# Fitting a nanobody to a DUF2147 domain

This site on a DUF2147 domain-containing protein from Paracoccaceae posed a problem of mixed chemistry. Strands rich in valine and leucine lay beside loops carrying polar and charged groups, so a binder had to cover nonpolar surface without leaving buried polar atoms unpaired.

Target sequence: MVFRPYLFAAVLISASVAALSAQADPIQGTWQVEPDHKGQVGQVVIRRCGESFCGRVVKVHDSTGKSVVTRSMGRDLFWGLKAKGNGRYEGGRVWVPLYDREYDAKAQLRGDRLRVLGCIGPLCDGQTWFRSR

Starting nanobody: QVQLVESGGGLVQAGGSLRLSCAASGITVGSYTTGWYRQAPGKERELVAGIYRDNGKLYYADSVKGRFTISRDNAKNTVYLQMNSLKPEDTAVYYCAALRWGPNFAAYWGQGTQVTVSS

Predicted complex (target, then binder):
Amino acid sequence: MVFRPYLFAAVLISASVAALSAQADPIQGTWQVEPDHKGQVGQVVIRRCGESFCGRVVKVHDSTGKSVVTRSMGRDLFWGLKAKGNGRYEGGRVWVPLYDREYDAKAQLRGDRLRVLGCIGPLCDGQTWFRSR
Amino acid sequence: QVQLVESGGGLVQAGGSLRLSCAASGITVGSYTTGWYRQAPGKERELVAGIYRDNGKLYYADSVKGRFTISRDNAKNTVYLQMNSLKPEDTAVYYCAALRWGPNFAAYWGQGTQVTVSS
């Protein structure tokens, strides 16, 4: 009966390491967004949503640094990003309120830089976000 | 307020040429990824040509390569589509679009301009 305690201990150790590794997924957290064409800057929080990742705008400031409220605040802007390895996240969707349409979304993570893409068919536009503290 | 206004459409015989213009206001076209889409009756809207904002790289659908040229004039805040060697299959409403991911994903559309190519 000596092997039973070792099997439980090995499983617990492996599960603990796996849980810590999953908790450390680097796409999660708060990301600083570059200014838009009106000088508005934002923060996006990315969290795990089931087997995928989703994000929402939590803060927007105008060019003078004053907080503003936008239509997309308080709901997920993009979702369904699945990790594909090598910092790739694919299969996501992004919502555009003006036309009530969703489009394809994907991302590439490199260290503290996250490049996100929104696509209308084959044509994509992207931006690099930087991790906030 | 953002506005994209297409012009230059019309009726043309097969083999002819047209130049579409997309005049923008409320945004600077050079700060956006821009493109031309088209939609024929009963079909889904498809990308025809595009210009990426970050590197200026061009995209063309296989069906228009060698016949269509997309360009941008930042001083006039206008995107163009030169369409040569037109075919009846090019008959569609042509839409200009501008897209950029800031805090939100922004996408703007023009109202479209009709192109009709007669055989």

Residues are numbered sequentially along each chain, not by an antibody scheme. All structures, and every verdict on whether a change strengthened, weakened or preserved binding, were computed rather than measured.

In the starting model, the binder's CDR1, CDR2 and nearby framework gathered around target residues Ile120 to Gly126, while CDR3 reached across target Val94, Val96 and Val116. This nanobody was the first working design, meaning the best so far, from which each new design was made and against which it was compared.

## 1. Thr33 to Leu and Leu99 to Lys

The variant with Thr33 to Leu and Leu99 to Lys seemed, in prediction, to bind far less strongly than the working design. Binder Thr33 had hydrogen-bonded to target Asp125, and binder Leu99 had rested against target Ile120, Cys124 and Asp125. No reliable pose emerged, but removing a hydroxyl partner and placing a charge beside nonpolar surface were both plausible costs.

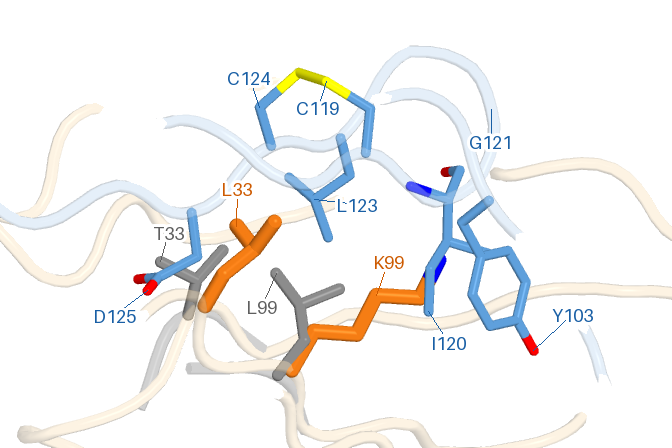
Leu99 to Lys and Thr33 to Leu laid onto the earlier pose near target Ile120, Leu123 and Asp125, with old side chains gray, new ones orange and target residues blue. In every panel, a dashed line is a polar contact in that particular model; the text goes by what most predictions agree on, which may be fewer bonds.

## 2. Tyr52 to Asn and Arg53 to Tyr

In the calculations, Tyr52 to Asn with Arg53 to Tyr appeared neutral, and the pair was not kept. Binder position 52 lost its hydrogen bond to the target's Pro122 backbone and its contact with Leu123. Binder Tyr53 still lay against target Asp125, without arginine's salt bridge. These CDR2 interactions therefore looked replaceable.

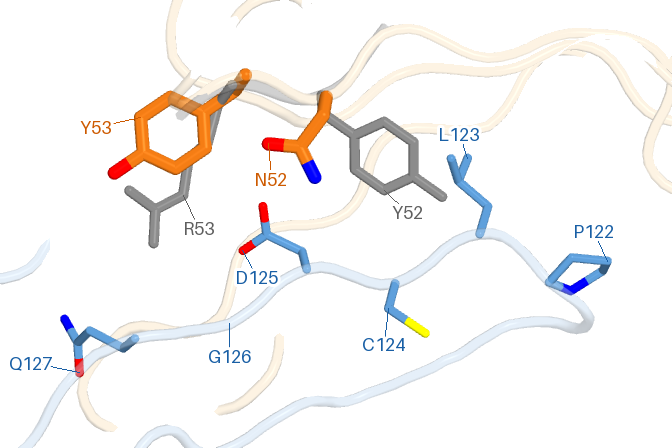
Arg53 to Tyr and Tyr52 to Asn beside target Pro122 through Gln127.

## 3. Tyr52 to Asn, Trp101 to Tyr and Phe105 to Leu

The binder bearing Tyr52 to Asn, Trp101 to Tyr and Phe105 to Leu was predicted to engage the target about as tightly as the working design, which stayed in place. Binder Tyr101 lost tryptophan's contacts with target Phe78 and Trp129 but reached Leu77, Gly126 and Gln127. Binder Leu105 kept all of phenylalanine's partners, and Asn52 hydrogen-bonded to the target's Cys124 backbone. Gains and losses may have cancelled.

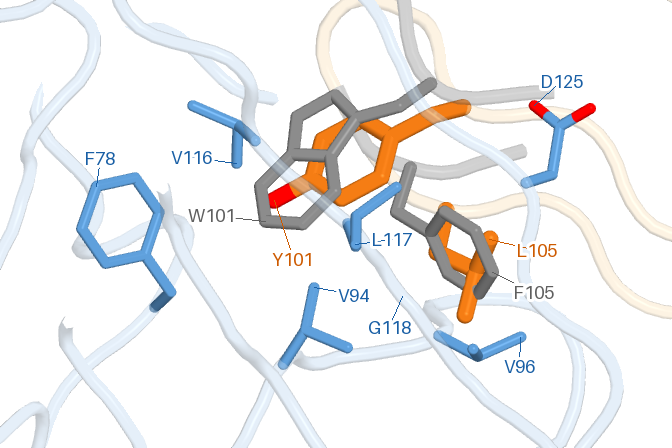
Trp101 to Tyr and Phe105 to Leu near target Phe78, Val94, Val96 and Val116.

## 4. Thr33 to Asn and Gly102 to Ala

With Thr33 to Asn and Gly102 to Ala, the modelled binder held the target about as firmly, and neither change was retained. Binder Asn33 preserved the hydrogen bond to target Asp125 and added one to the Cys124 backbone. That gain was perhaps offset by binder Arg53 losing its bond to target Gly126. The new alanine only grazed target Gln127.

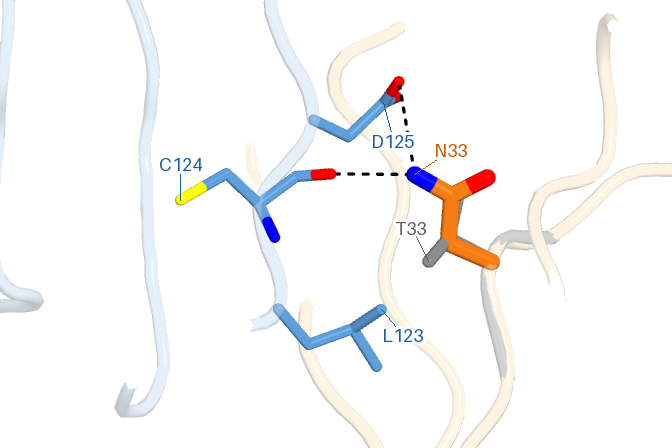
Thr33 to Asn near target Leu123, Cys124 and Asp125, with the old binder laid onto the new pose.

## 5. Trp101 to Tyr and Phe105 to Met

The variant with Trp101 to Tyr and Phe105 to Met was predicted to bind more strongly, and it became the working design. Binder Tyr101 gave up target Phe78 but kept Val94, Val116 and Trp129, and added a backbone hydrogen bond with target Gln127. Flexible Met105 covered target Val94, Val96 and Gly118, while binder Arg100 gained contact with target His37. Tyr101 had also appeared in the neutral third design, so the benefit could not be assigned to it alone.

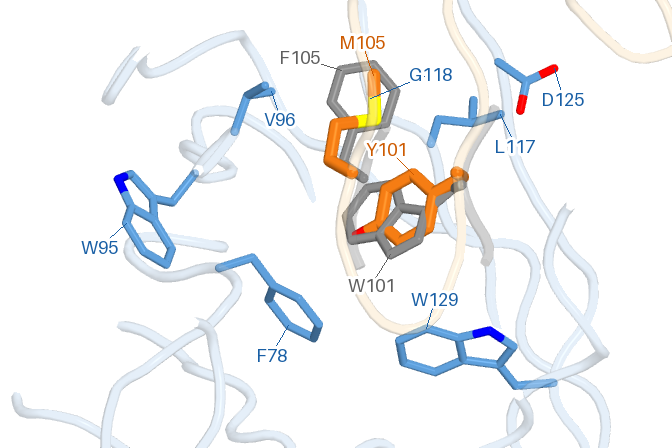
Trp101 to Tyr and Phe105 to Met among target Phe78, Val96, Gly118 and Trp129.

## 6. Thr33 to Ser and Pro103 to Tyr

Thr33 to Ser with Pro103 to Tyr appeared to boost computed binding, and both were carried forward. Binder Pro103 had touched target Val33 and Asp36, whereas the tyrosine spread over target Val33, Val57 and Val60, a nonpolar patch suited to a broad ring. Binder Ser33 kept the bond to target Asp125 and added one to the Cys124 backbone. Asn33 had done likewise without a net gain, which suggested that the ring mattered more.

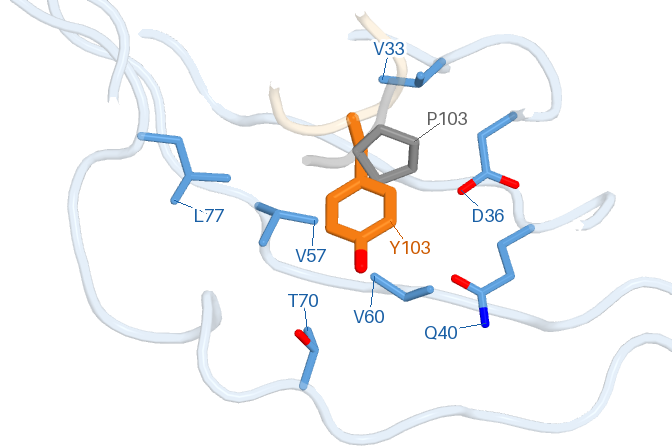
Pro103 to Tyr near target Val33, Asp36, Val57 and Val60.

## 7. Met105 to Leu, Ala106 to Thr and Ala107 to Val

The binder bearing Met105 to Leu, Ala106 to Thr and Ala107 to Val was predicted to engage the target more tightly, and it became the working design. Binder Ala107 had reached only target Val96, but valine also met target Tyr99, Tyr103 and Ile120. Binder Leu105 stayed on target Val94, Val96 and Gly118, and Thr106 made no lasting contact. Fuller packing at position 107 was the likeliest explanation, though it was not tested separately.

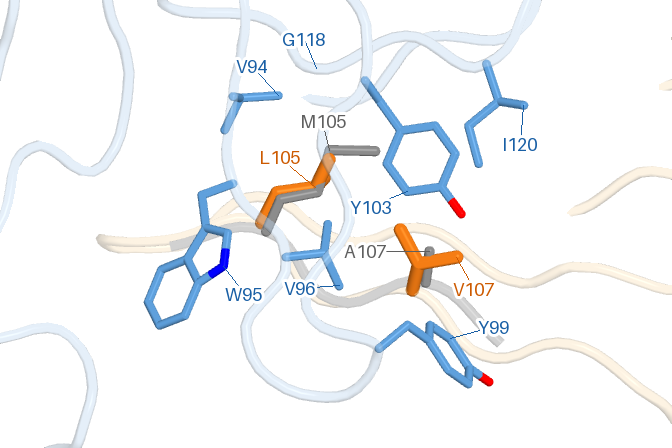
Met105 to Leu and Ala107 to Val among target Val94, Val96, Tyr99, Tyr103 and Ile120.

## 8. Tyr52 to Phe and Tyr103 to Ala

With Tyr52 to Phe and Tyr103 to Ala, the modelled binder held the target less firmly. Binder Phe52 lacked the hydroxyl for bonding to the target's Pro122 backbone, Ala103 was too short to cover the valine patch, and Asn104 lost its bond to target Ser72. Since earlier designs had tolerated losing the Pro122 bond, the missing ring was the stronger suspect.

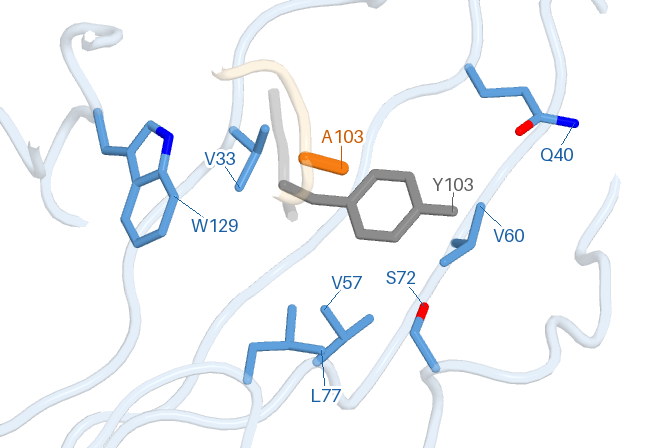
Tyr103 to Ala near target Val33, Val57, Val60 and Ser72.

## 9. Leu105 to Ile and Val107 to Thr

The variant with Leu105 to Ile and Val107 to Thr seemed, in prediction, to bind far less strongly. Binder Thr107 hydrogen-bonded to target Tyr103 but gave up valine's nonpolar contacts, and Ile105 traded target Gly118 for that same tyrosine. Binder Tyr32 and Arg100 also let go of target His37. Side-chain size hardly changed, so polarity at 107 or branching near the backbone at 105 may have been responsible.

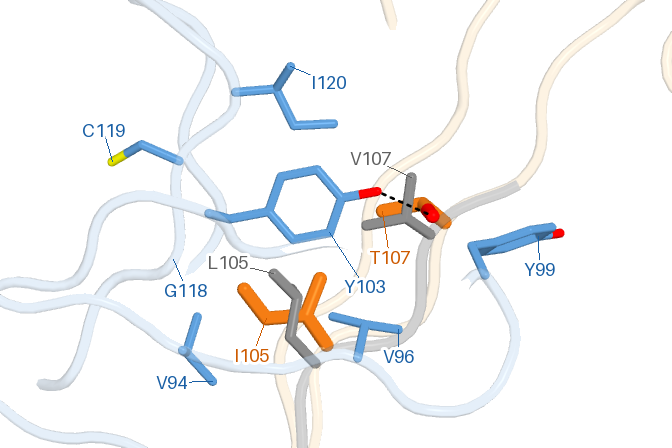
Leu105 to Ile and Val107 to Thr near target Val96, Tyr103, Gly118 and Ile120.

## 10. Gly50 to Asp, Tyr52 to His and Gly102 to Lys

In the calculations, Gly50 to Asp, Tyr52 to His and Gly102 to Lys appeared to compromise binding severely. The variant could not be placed with confidence. Binder Gly50 had sat near target Leu123, and Gly102 near target Val33, Asp36 and Trp129, where larger, charged residues may not have fitted. Binder Tyr52 had bonded to target Pro122, and histidine's effect there remained unknown.

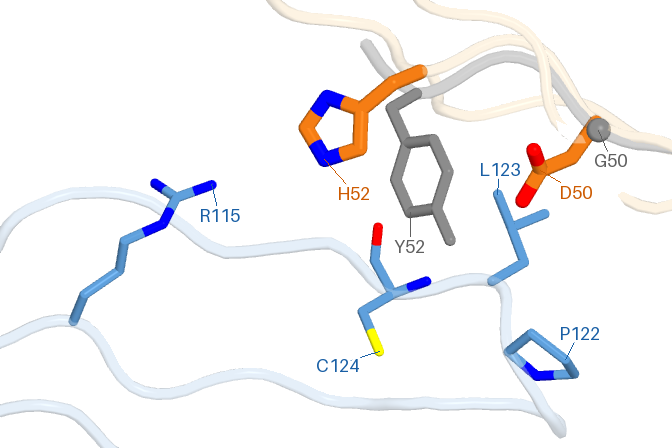
Tyr52 to His and Gly50 to Asp laid onto the earlier pose near target Pro122 and Leu123.

## 11. Gly35 to Phe and Val107 to Met

The binder bearing Gly35 to Phe and Val107 to Met was predicted to engage the target far less tightly. Again there was no trustworthy pose. A ring replacing binder Gly35 could have crowded target Leu123 or the nanobody's own fold, while methionine could have overfilled valine's place between target Val96 and Ile120.

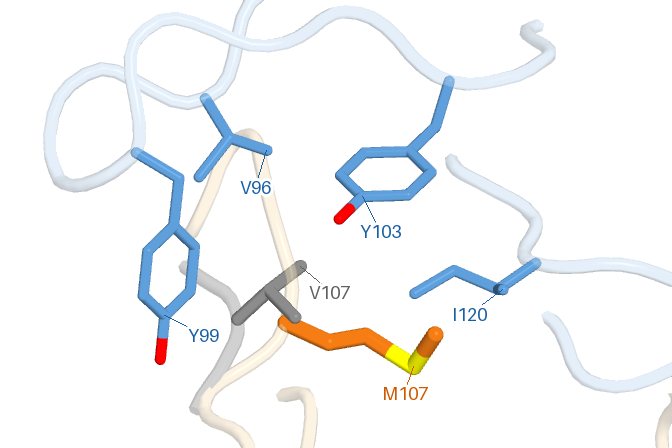
Val107 to Met laid onto the earlier pose among target Val96, Tyr99, Tyr103 and Ile120.

## 12. Tyr103 to Lys and Asn104 to Asp

With Tyr103 to Lys and Asn104 to Asp, the modelled binder held the target less firmly. Binder Lys103 formed a salt bridge with target Asp36 and a hydrogen bond with Gln40, but left target Val33 and Val57. Binder Asp104 kept the bond to target Ser72, while contacts with target His37 disappeared. The new polar pairings, which compete with water, apparently did not repay the lost packing.

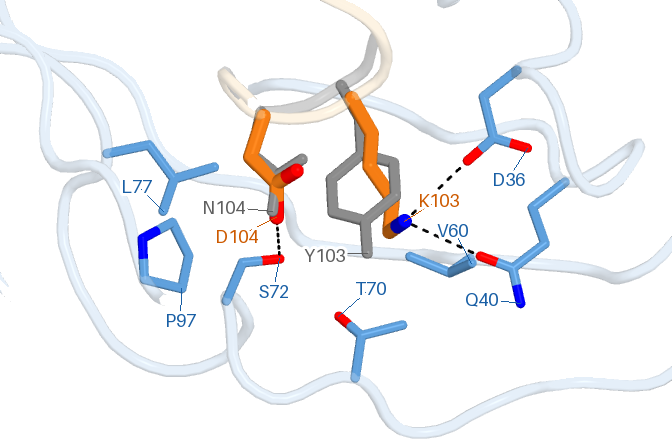
Tyr103 to Lys and Asn104 to Asp near target Asp36, Gln40, Val60 and Ser72.

## 13. Tyr101 to Pro and Gly102 to Thr

The variant with Tyr101 to Pro and Gly102 to Thr was predicted to bind far less strongly. Binder Pro101 stayed by target Asp125 and Gly126 but no longer reached Val94, Val116, Leu117, Gly118 or Trp129. Binder Thr102 leaned on target Asp36. Vacating so much nonpolar surface was probably costly, and both changes may have restricted the loop's shape.

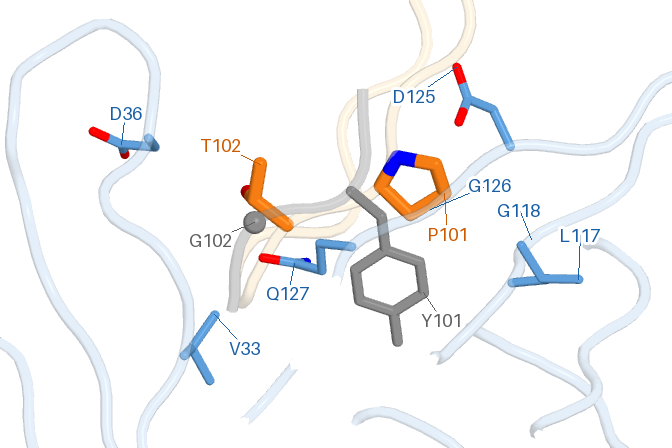
Tyr101 to Pro and Gly102 to Thr near target Asp36, Leu117, Asp125 and Gln127.

## 14. Ser31 to Asp, Thr34 to Val and Tyr103 to Ala

Together, Ser31 to Asp, Thr34 to Val and Tyr103 to Ala appeared to compromise computed binding. Binder positions 31 and 34 had little target contact before or after, whereas Ala103 merely brushed target Val33 and Val57 and lost Val60. This was the clearest indication of the ring's value, although indirect effects in CDR1 remained possible.

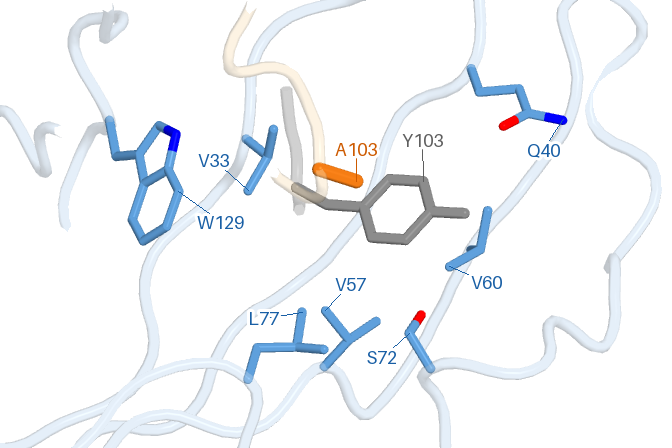
Tyr103 to Ala beside target Val33, Val57, Val60 and Leu77.

## 15. Ile51 to Trp and Tyr103 to Asn

The binder bearing Ile51 to Trp and Tyr103 to Asn was predicted to engage the target less tightly. Binder position 51 only skimmed target Leu123 with either residue. Binder Asn103 exchanged the valine patch for a hydrogen bond to the target's Gly42 backbone, and a polar contact again seemed a poor substitute for the ring.

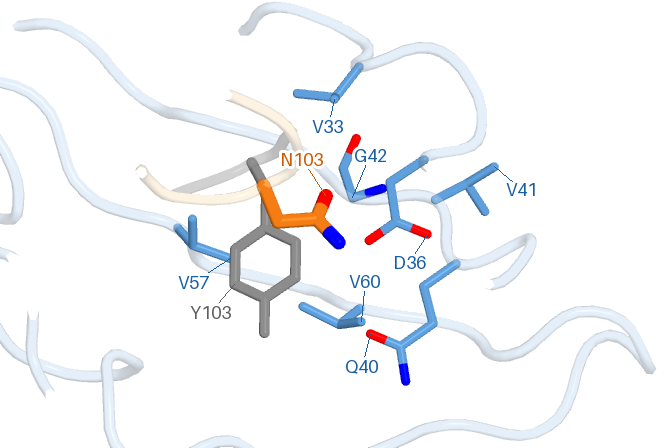
Tyr103 to Asn near target Val33, Gly42, Val57 and Val60.

## 16. Arg100 to His, Tyr103 to Ala and Leu105 to Val

With Arg100 to His, Tyr103 to Ala and Leu105 to Val, the modelled binder held the target far less firmly. Binder position 100 shifted from target His37 to Asp36, Ala103 largely uncovered the valine patch, and Val105 lost target Gly118. The drop exceeded those of the other Ala103 designs, suggesting an added cost at 100 or 105.

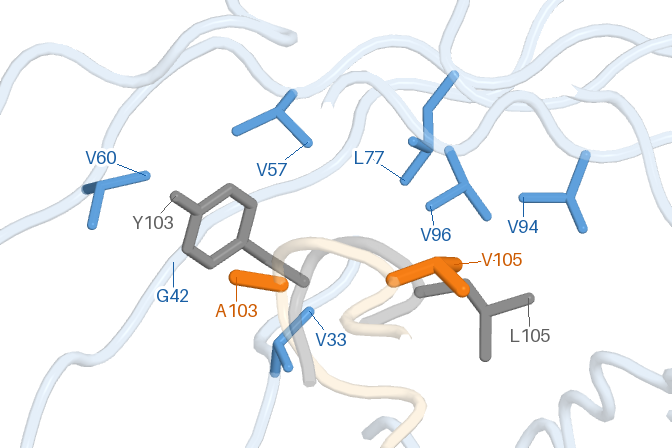
Tyr103 to Ala and Leu105 to Val near target Val33, Val57, Val94 and Val96.

## 17. Gly50 to Pro and Tyr101 to Arg

The variant with Gly50 to Pro and Tyr101 to Arg seemed, in prediction, to bind far less strongly. The binder adopted a different pose, with Arg101 against target Phe130 and none of tyrosine's contacts left. The nonpolar site around target Val94 and Val116 probably disfavored a charge, though proline could also have distorted the start of CDR2.

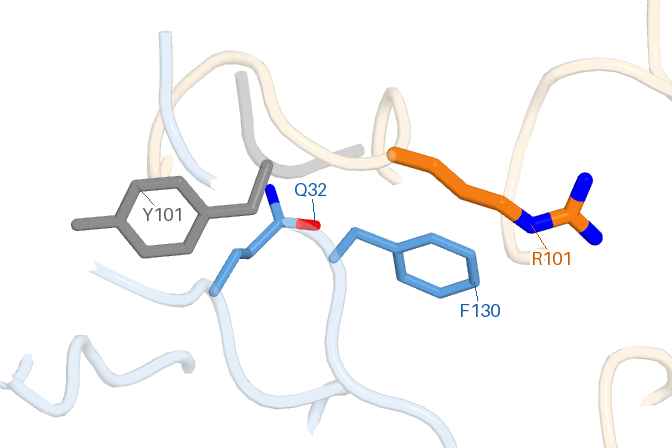
Tyr101 to Arg near target Gln32 and Phe130, with the old binder laid onto the new pose.

## 18. Tyr32 to Ser, Arg53 to His and Gly102 to Asp

In the calculations, Tyr32 to Ser, Arg53 to His and Gly102 to Asp appeared to weaken binding greatly. Binder Ser32 lost target His37, and His53 lost the salt bridge to target Asp125. Binder Asp102 sat close to the like charge of target Asp36. Repulsion there may explain why neighboring binder Tyr101 lost its hold on target Val94, Leu117 and Asp125.

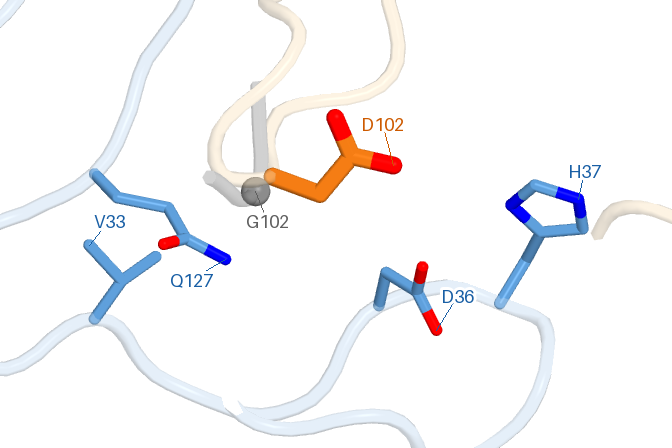
Gly102 to Asp near target Val33, Asp36, His37 and Gln127.

## What this target wants from a binder

The seventh design was the best overall, with predicted binding far stronger than at the start. It carried Thr33 to Ser, Trp101 to Tyr, Pro103 to Tyr, Phe105 to Leu, Ala106 to Thr and Ala107 to Val.

Final nanobody: QVQLVESGGGLVQAGGSLRLSCAASGITVGSYSTGWYRQAPGKERELVAGIYRDNGKLYYADSVKGRFTISRDNAKNTVYLQMNSLKPEDTAVYYCAALRYGYNLTVYWGQGTQVTVSS

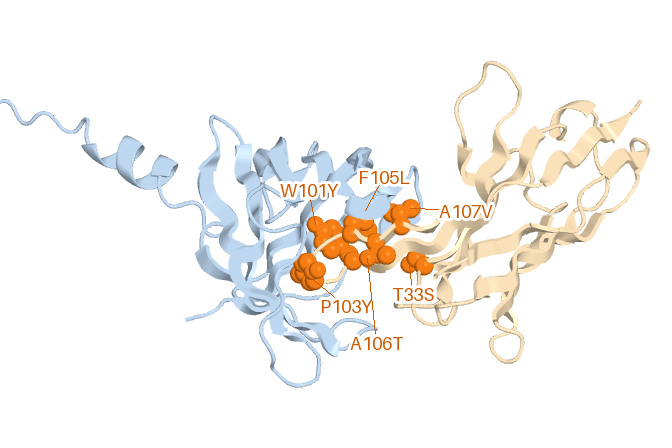
The final complex, with the target pale blue, the binder pale orange and side chains that differ from the start as orange spheres.

Because changes always came in groups, preferences at single positions remained inferences. The predictions favored a CDR3 that covered the target's nonpolar surface. That meant an aromatic residue at binder 101 against target Val94, Val116 and Trp129, and tyrosine at 103 across target Val33, Val57 and Val60. It also meant leucine or methionine at binder 105, reaching target Gly118, and a compact valine at 107 among target Val96, Tyr99, Tyr103 and Ile120.

Around this core, the predictions favored a small hydrogen-bonding residue at binder 33, facing target Asp125. Binder Tyr32 and Arg100 met target His37, contacts that several weaker designs lost. Framework Tyr37, Leu47 and Trp109 also contributed contacts but were never varied, while binder 52 and 53 tolerated some substitution.

The predictions disfavored designs with charge at binder 99, 101 or 102, bulky, charged or rigid replacements for Gly35 and Gly50, branching near the backbone at 105, or a polar or longer residue at 107. Wherever nonpolar packing at 103 or 107 was traded for a hydrogen bond or salt bridge, predicted binding fell.